Biochemist: The target is the tRNA methyltransferase TrmO, or possibly one domain of it: MLPGWKDVTTKIVINKKYAKGLDGIEDYSHIIVVYWMDKEKECHLKHHPQGKNDVPFIGIFACRCPQRPNRIAISTVKLVKRKSNILTVEGLDIVNGTPILDIKPYTPEYDKIKKVKIPDWVSKLVF

The starting design is a 75-residue minibinder: DDYLYKYAVRYGEEAAEEMERRGYSEEEVQEVRDAIRIVKFVFDGEGDELAVAYNSSYLERLLERLIELGEEMRR

Predicted structure:
């Protein structure tokens, strides 16, 4: 087993008093995690997304960068397993101690849009 | 298990008190107390947060670090 593999997953620890609200979650392969980037100090109403100068100078609500008024982020992540009040996920890049505000299951009926129009510059971003 | 985290909490609390007696900075002591709070939240259900995220490797090592620090502060 390679030493670095453990750092690619994240534990979301649900307070035990809410743990039964997780019942049924394990039937979903993916969940949507809403979290608070409480360590972010800066707010920039316009900027170059991800700091990339070849990406236009645009409003913070037209991108998903963290330097925003309420510092709320969302990510759709793979649910690897549940053990009691603890979820293990892949694809969530967080600072240790990040507060989780809410969890919802990913479902195509709510979350998938078949045809979309997005700006061409989005292809230059790192996801 | 229940057994290991209870040891980590006790060792960590004793370490924080000894660090205060030895004149460690408030910041250094607070880091230990924050770690104890995390352990209590994760394993004992203490706290008001809905949910908190941690890297998996961080949690796996947290208990051991508190016990090791407690042993160090007993010297």
């Amino acid at each position: 087993m390679l030493p670095g593999w453990k750092d690619v997953t994240t534990k979301i620890v649900i307070n035990k008093k809410y743990a039964k609200g997780l019942d049924g979650i394990e039937d979903y392969s993916h969940i949507i995690v809403v979290y608070w980037m409480d360590k972010e100090k800066e707010c920039h109403l316009k900027h170059h997304p991800q700091g990339k100068n070849d990406v236009p100078f645009i409003g913070i609500f037209a991108c998903r960068c963290p330097q925003r008024p309420n510092r709320i982020a969302i990510s759709t992540v793979k649910l690897v397993k549940r053990k009691s009040n603890i979820l293990t996920v892949e694809g969530l890049d967080i600072v240790n101690g990040t507060p989780i505000l809410d969890i919802k299951p990913y479902t195509p009926e709510y979350d998938k849009i078949k045809k979309v129009k997005i700006p061409d510059w989005v292809s230059k971003l790192v996801f | 298990d229940d057994y290991l985290y209870k040891y980590a909490v006790r060792y960590g609390e004793e370490a924080a008190e000894e660090m205060e007696r030895r004149g460690y900075s408030e910041e250094e002591v607070q880091e230990v107390r924050d770690a104890i709070r995390i352990v209590k939240f994760v394993f004992d259900g203490e706290g008001d947060e809905l949910a908190v995220a941690y890297n998996s490797s961080y949690l796996e090592r947290l208990l051991e670090r508190l016990i090791e620090l407690g042993e160090e502060m007993r010297r």

Where do they meet?

Structural biologist: Binder residues 51 to 55 form a strand that pairs with two target strands, around K11 to V13 and G97 to I100. The preceding loop reaches the target's N15 and Y18, and binder helices flank the site. Every structure and outcome here is computed, and none is measured.

Biochemist: The first variant combines A51L, Y54Q and S56T. A51 touches the target's I14 and I100, Y54 its V13, N96 and G97, and S56 hydrogen-bonds to its T9 and K11. Does binding rise?

Structural biologist: No, predicted binding falls sharply, with no reliable pose. Leucine may crowd alanine's space, but any of the mutations could be responsible.

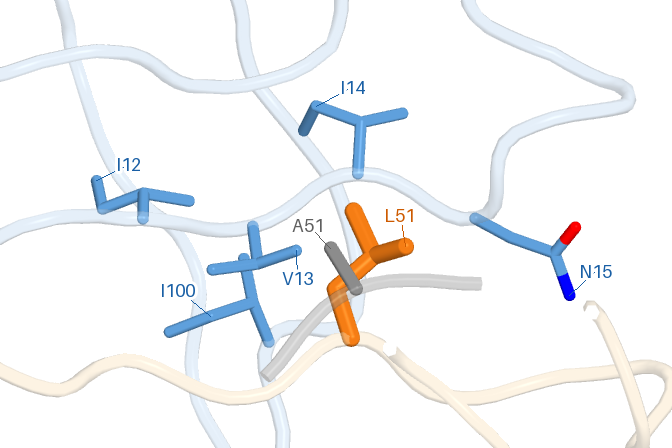
A51L near target I14 and I100, with the old side chain gray, the new one orange and target residues blue. These views use one predicted model apiece and draw its polar contacts as dashes; only those that persist from model to model count as bonds in the text.

Biochemist: A53 sits against the target's I94 and I100, its backbone bonded to G97 and T98. How does A53I compare with the current lead?

Structural biologist: It is predicted to bind far more weakly, and its placement is uncertain. A branched side chain probably cannot fit while the backbones stay paired.

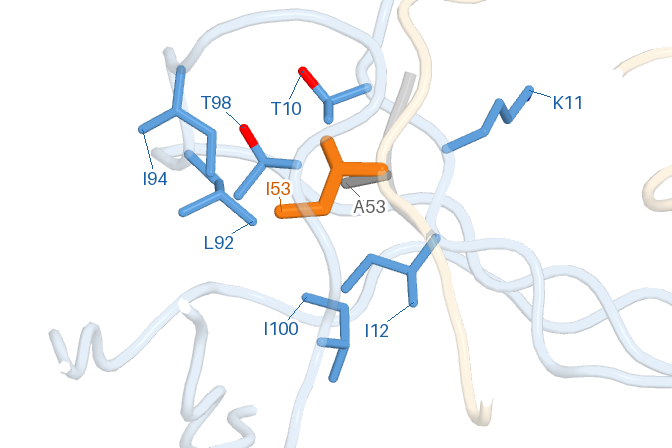
A53I near target I94, T98 and I100.

Biochemist: E49, in the loop, makes a backbone hydrogen bond with target N15, and S56 bonds to target T9 and K11. What are E49Y and S56Q likely to do?

Structural biologist: Likely diminish binding. Y49 rests on target P99 but loses the N15 bond, and Q56 only grazes T9. Losing serine's short-range hydrogen bonds is a plausible cost, though the mutations aren't separated.

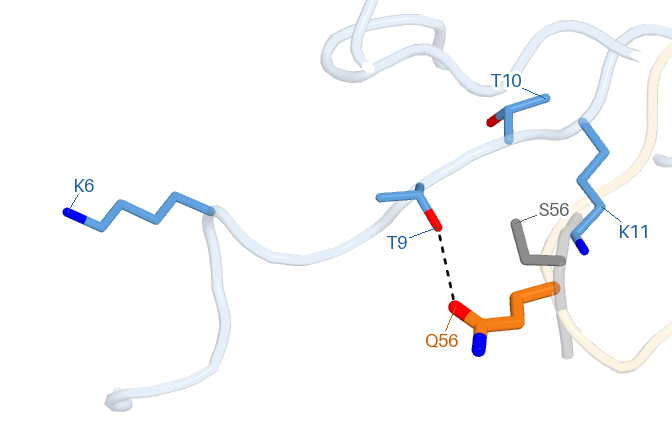
S56Q near target T9 and K11.

Biochemist: V42 touches target V13, while L50 lies against target Y18 and L101. Do V42R and L50F make a better or worse binder?

Structural biologist: A better one, by prediction, and it becomes the current lead. R42 keeps V13 and adds target I86. F50 keeps leucine's contacts and adds target I14, I100 and D102. The ring may fill this largely hydrophobic patch more fully, but arginine could contribute too.

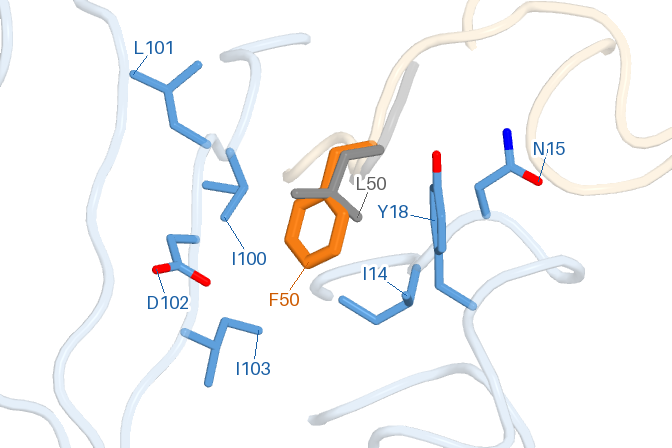
L50F among target I14, Y18, I100, L101 and D102.

Biochemist: V52 pairs with target V13 and touches G97; N55 hydrogen-bonds to target T10 and N96. What is expected from V52I with N55Q?

Structural biologist: Binding likely comparable to the current lead, which stays. Both keep their backbone bonds, but I52 loses G97 and Q55 loses T10. Preserved strand pairing may explain the tolerance, or opposing effects may cancel.

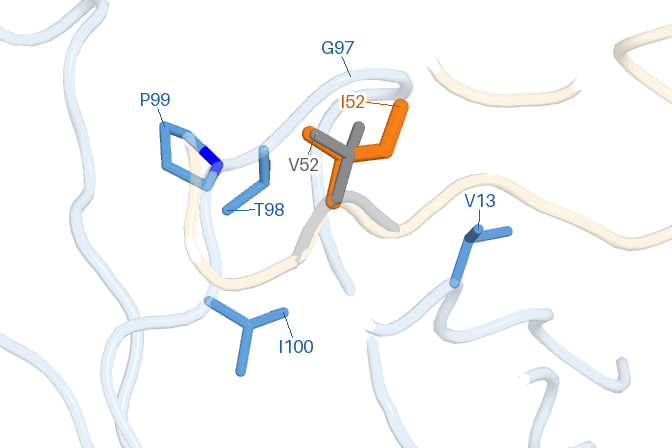
V52I near target V13 and G97.

Biochemist: F41, on the binder's second helix, covers target V13 and N15. Does F41R raise binding?

Structural biologist: No, it lowers predicted binding. Arginine only brushes V13. A flexible, charged chain is probably a poor replacement for a flat ring over that valine.

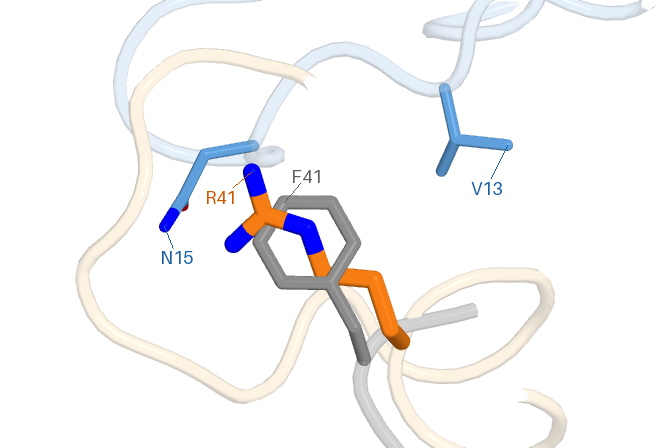
F41R beside target V13 and N15.

Biochemist: Next come E49Y, A51L and V52I, where the old residues meet the target at N15, at I14 and I100, and at V13 and G97, respectively. How does this variant compare?

Structural biologist: Its modelled binding is far weaker, with no dependable pose. Both variants containing A51L fare this way, suggesting crowding at 51, although neither isolates it.

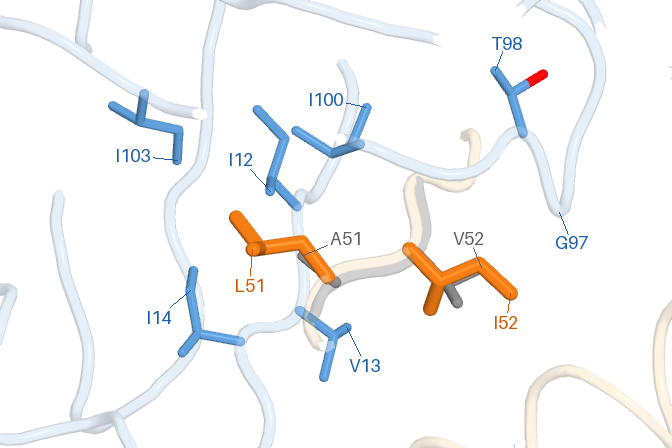
A51L and V52I near target V13, I14, G97 and I100.

Biochemist: Y54 now lies against target K11, V13 and N96, and N55 bonds to T10 and N96. What is Y54S with N55Q likely to do?

Structural biologist: Likely diminish binding greatly; the complex cannot be placed with confidence. Removing a ring and lengthening its neighbour may together unsettle this end of the strand.

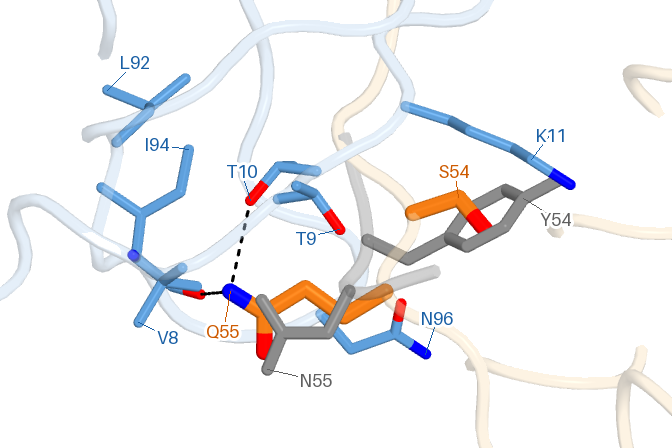
Y54S and N55Q near target T10, K11 and N96.

Biochemist: I38 touches target G97, F50 fills the patch by target Y18, and Y54 covers K11, V13 and N96. Better or worse with I38H, F50Q and Y54Q?

Structural biologist: Much worse in the prediction, with no trustworthy arrangement. All three trade hydrophobic surface for polar groups, which may be the shared problem.

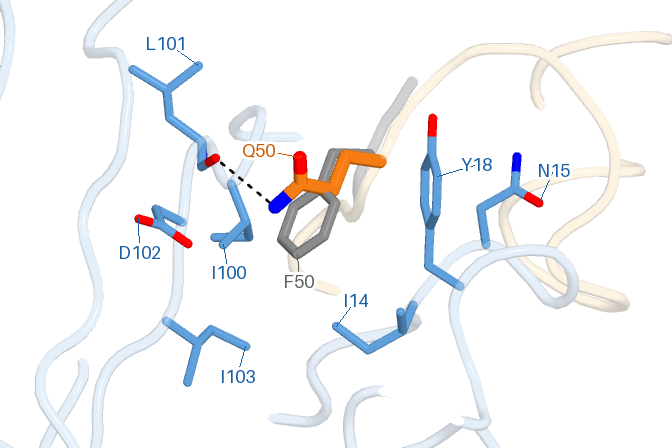
F50Q near target I14, Y18, I100 and L101.

Biochemist: What is expected from Y54S alone, removing the ring from target K11, V13 and N96?

Structural biologist: Likely impaired binding. Serine keeps the backbone pairing with K11 and hydrogen-bonds to the backbone of target G97. Binder D44 gains a salt bridge with target K16, but F41 and R42 both leave V13. The new polar contacts apparently don't repay the lost packing.

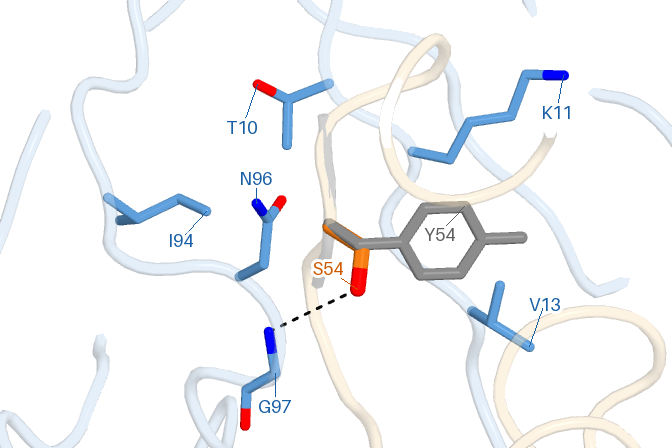
Y54S near target K11, V13, N96 and G97.

Biochemist: And N55Q alone, where asparagine bonds to target T10 and N96? Does that raise binding?

Structural biologist: No, predicted binding drops. Glutamine keeps the backbone bond with N96 and leans against it, but loses T10, perhaps because the extra methylene misplaces the amide. This hints that V52I offset a cost when the two were paired.

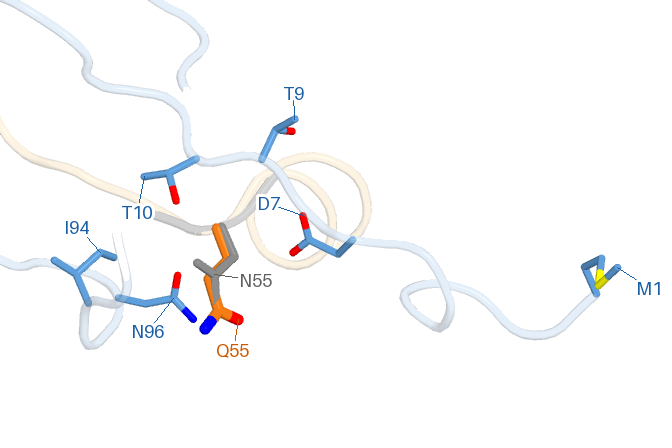
N55Q near target T10 and N96.

Biochemist: R42 touches target V13 and I86, V52 meets V13 and G97, and Y54 covers K11, V13 and N96. How does a variant with R42V, V52I and Y54S compare?

Structural biologist: It is predicted to bind more tightly and becomes the current lead. V42 touches V13, I52 keeps its backbone pairing, and S54 both bonds to G97's backbone and contacts N96. Since Y54S alone was unfavorable, context matters, but the contacts don't clearly explain the reversal.

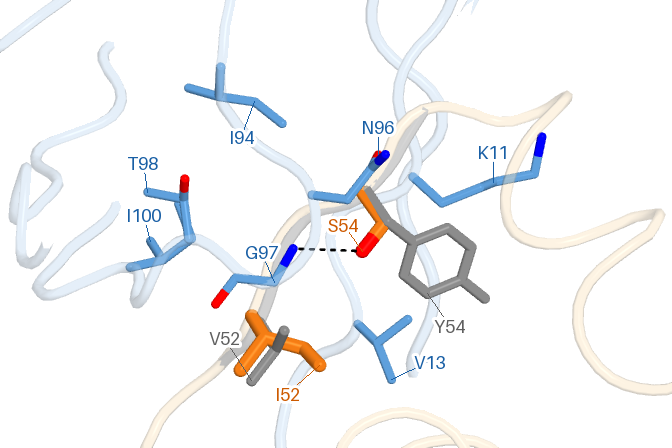
Y54S and V52I near target K11, V13, N96 and G97.

Biochemist: F41 covers target V13 and N15, and F50 sits among I14, Y18, I100, L101 and D102. What are F41L and F50V likely to do?

Structural biologist: Likely weaken binding severely, leaving no settled pose. Both replacements are hydrophobic but smaller, so size and shape seem to matter at one position or both.

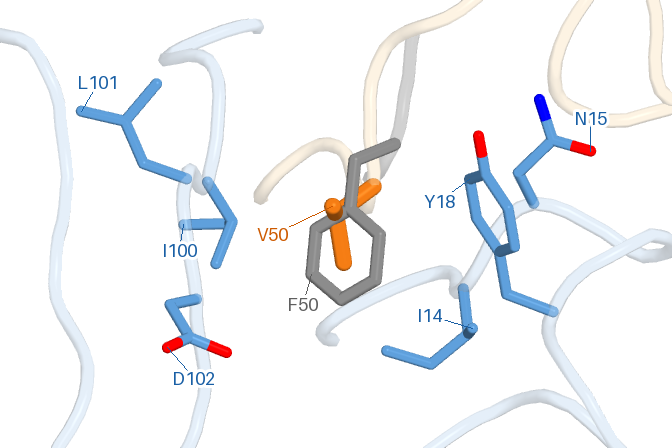
F50V near target Y18, I100 and L101.

Biochemist: D44, on the second helix, has no lasting contact with the target. Does D44V make a better or worse binder?

Structural biologist: A better one, as computed, and it is now the current lead. Valine makes no lasting contact either, but I52 gains target G97 and N55 bonds to target T10 again. The effect is presumably indirect, and its mechanism is unclear.

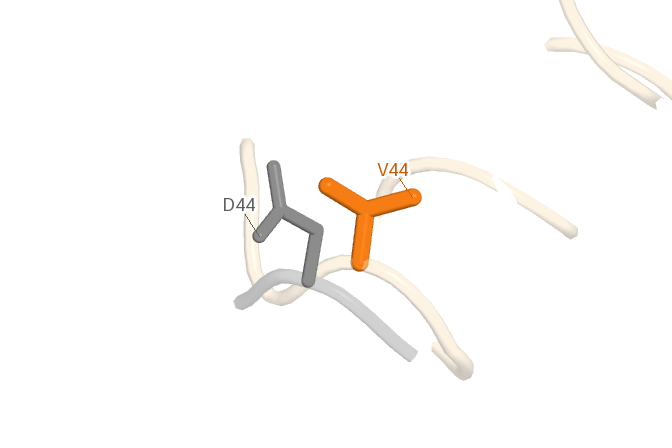
D44V, with no target residue close enough to be drawn.

Biochemist: F50 now touches target Y18, I100 and L101. What is the expected outcome of F50H?

Structural biologist: Likely impaired binding. Histidine keeps Y18 and the backbone bond to N15 but loses I100 and L101, and binder R37 loses its bond to target G97. A smaller, polar ring probably suits those aliphatic side chains less well.

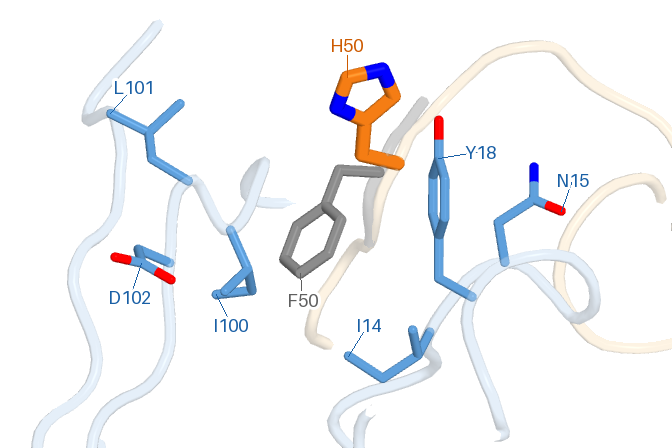
F50H near target Y18, I100 and L101.

Biochemist: Take F41D, F50V and A53L, replacing residues that touch the target at V13 and N15, around Y18, and at I94 and I100. Does binding rise?

Structural biologist: No, predicted binding plunges, and no credible pose emerges. A charge beside V13, an underfilled patch and crowding at 53 are all possible causes.

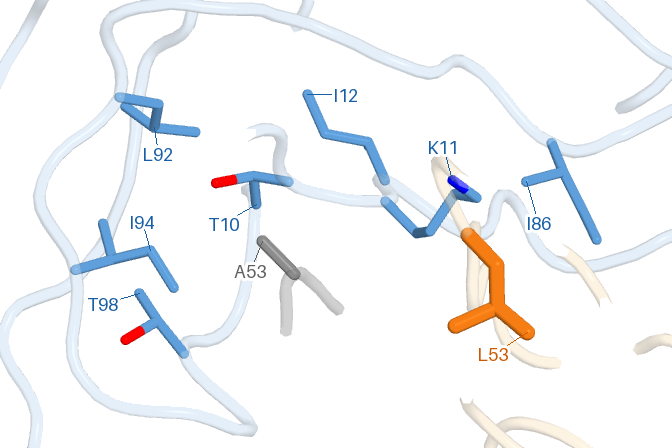
A53L, laid onto the earlier design's pose, near target I12, L92 and I94.

Biochemist: R37 bonds to target G97's backbone, F50 touches Y18, I100 and L101, and Y58 rests on N96. How does a variant with R37G, F50L and Y58H compare?

Structural biologist: It is modelled to bind more weakly. H58 still meets N96, but G37 loses contact, L50 keeps only its backbone bond to N15, and binder N55 loses T10. That fits a preference for phenylalanine at 50, though glycine could also loosen the helix.

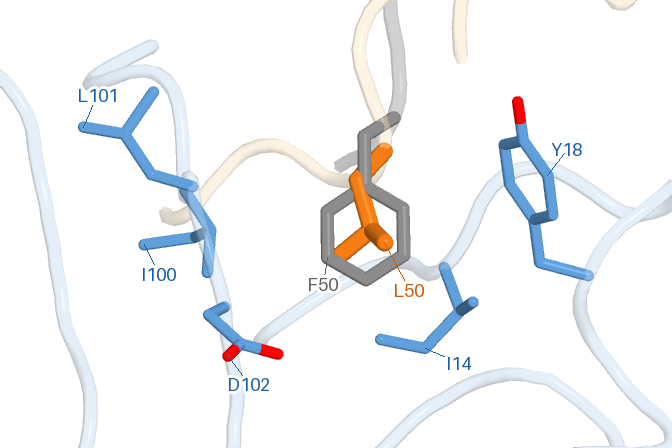
F50L near target Y18, I100 and L101.

Biochemist: F41 covers target V13 and N15, F50 the Y18 patch, and A51 touches I14 and I100. What are F41H, F50I and A51V likely to do?

Structural biologist: Likely diminish binding drastically, with the pose unresolved. Losing both phenylalanines while enlarging 51 offers several explanations that can't be told apart.

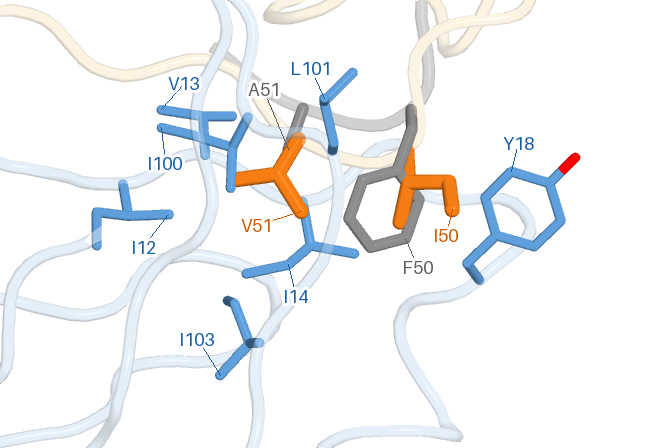
A51V and F50I near target I14, Y18 and I100.

Biochemist: Which design comes out best overall?

Structural biologist: The one carrying D44V, L50F, V52I and Y54S, with 42 back to valine. Its modelled interface is confident, and it is predicted to bind far better than the start: DDYLYKYAVRYGEEAAEEMERRGYSEEEVQEVRDAIRIVKFVFVGEGDEFAIASNSSYLERLLERLIELGEEMRR

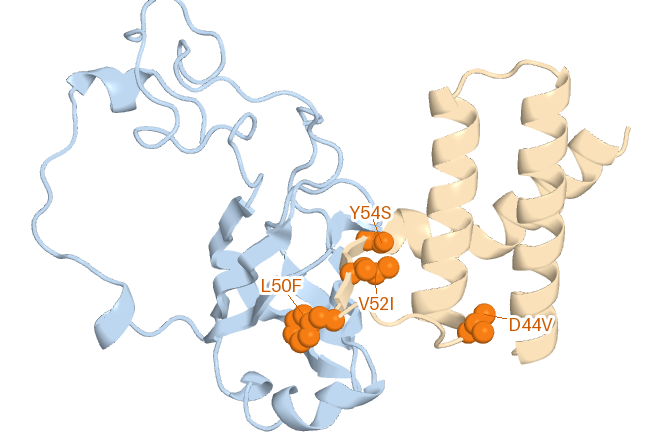
The final complex, with the target pale blue, the binder pale orange and side chains that differ from the start as orange spheres.

Biochemist: So what does this target want from a binder?

Structural biologist: The predictions favor a strand at binder positions 51 to 55, paired with both target strands. Alanine suits 53, and probably 51, where the target's isoleucines seem to leave little room. Phenylalanine is favored at 41, over target V13, and at 50, against Y18, I100 and L101. Short polar side chains suit the strand's end, with N55 bonding to target T10 and probably S56 to T9 and K11. Valine beats aspartate at 44, apparently indirectly, and serine at 54 is favored only alongside V42 and I52. The predictions argue against bulk at 51 or 53, longer side chains at 55 or 56, and smaller or polar replacements for either phenylalanine.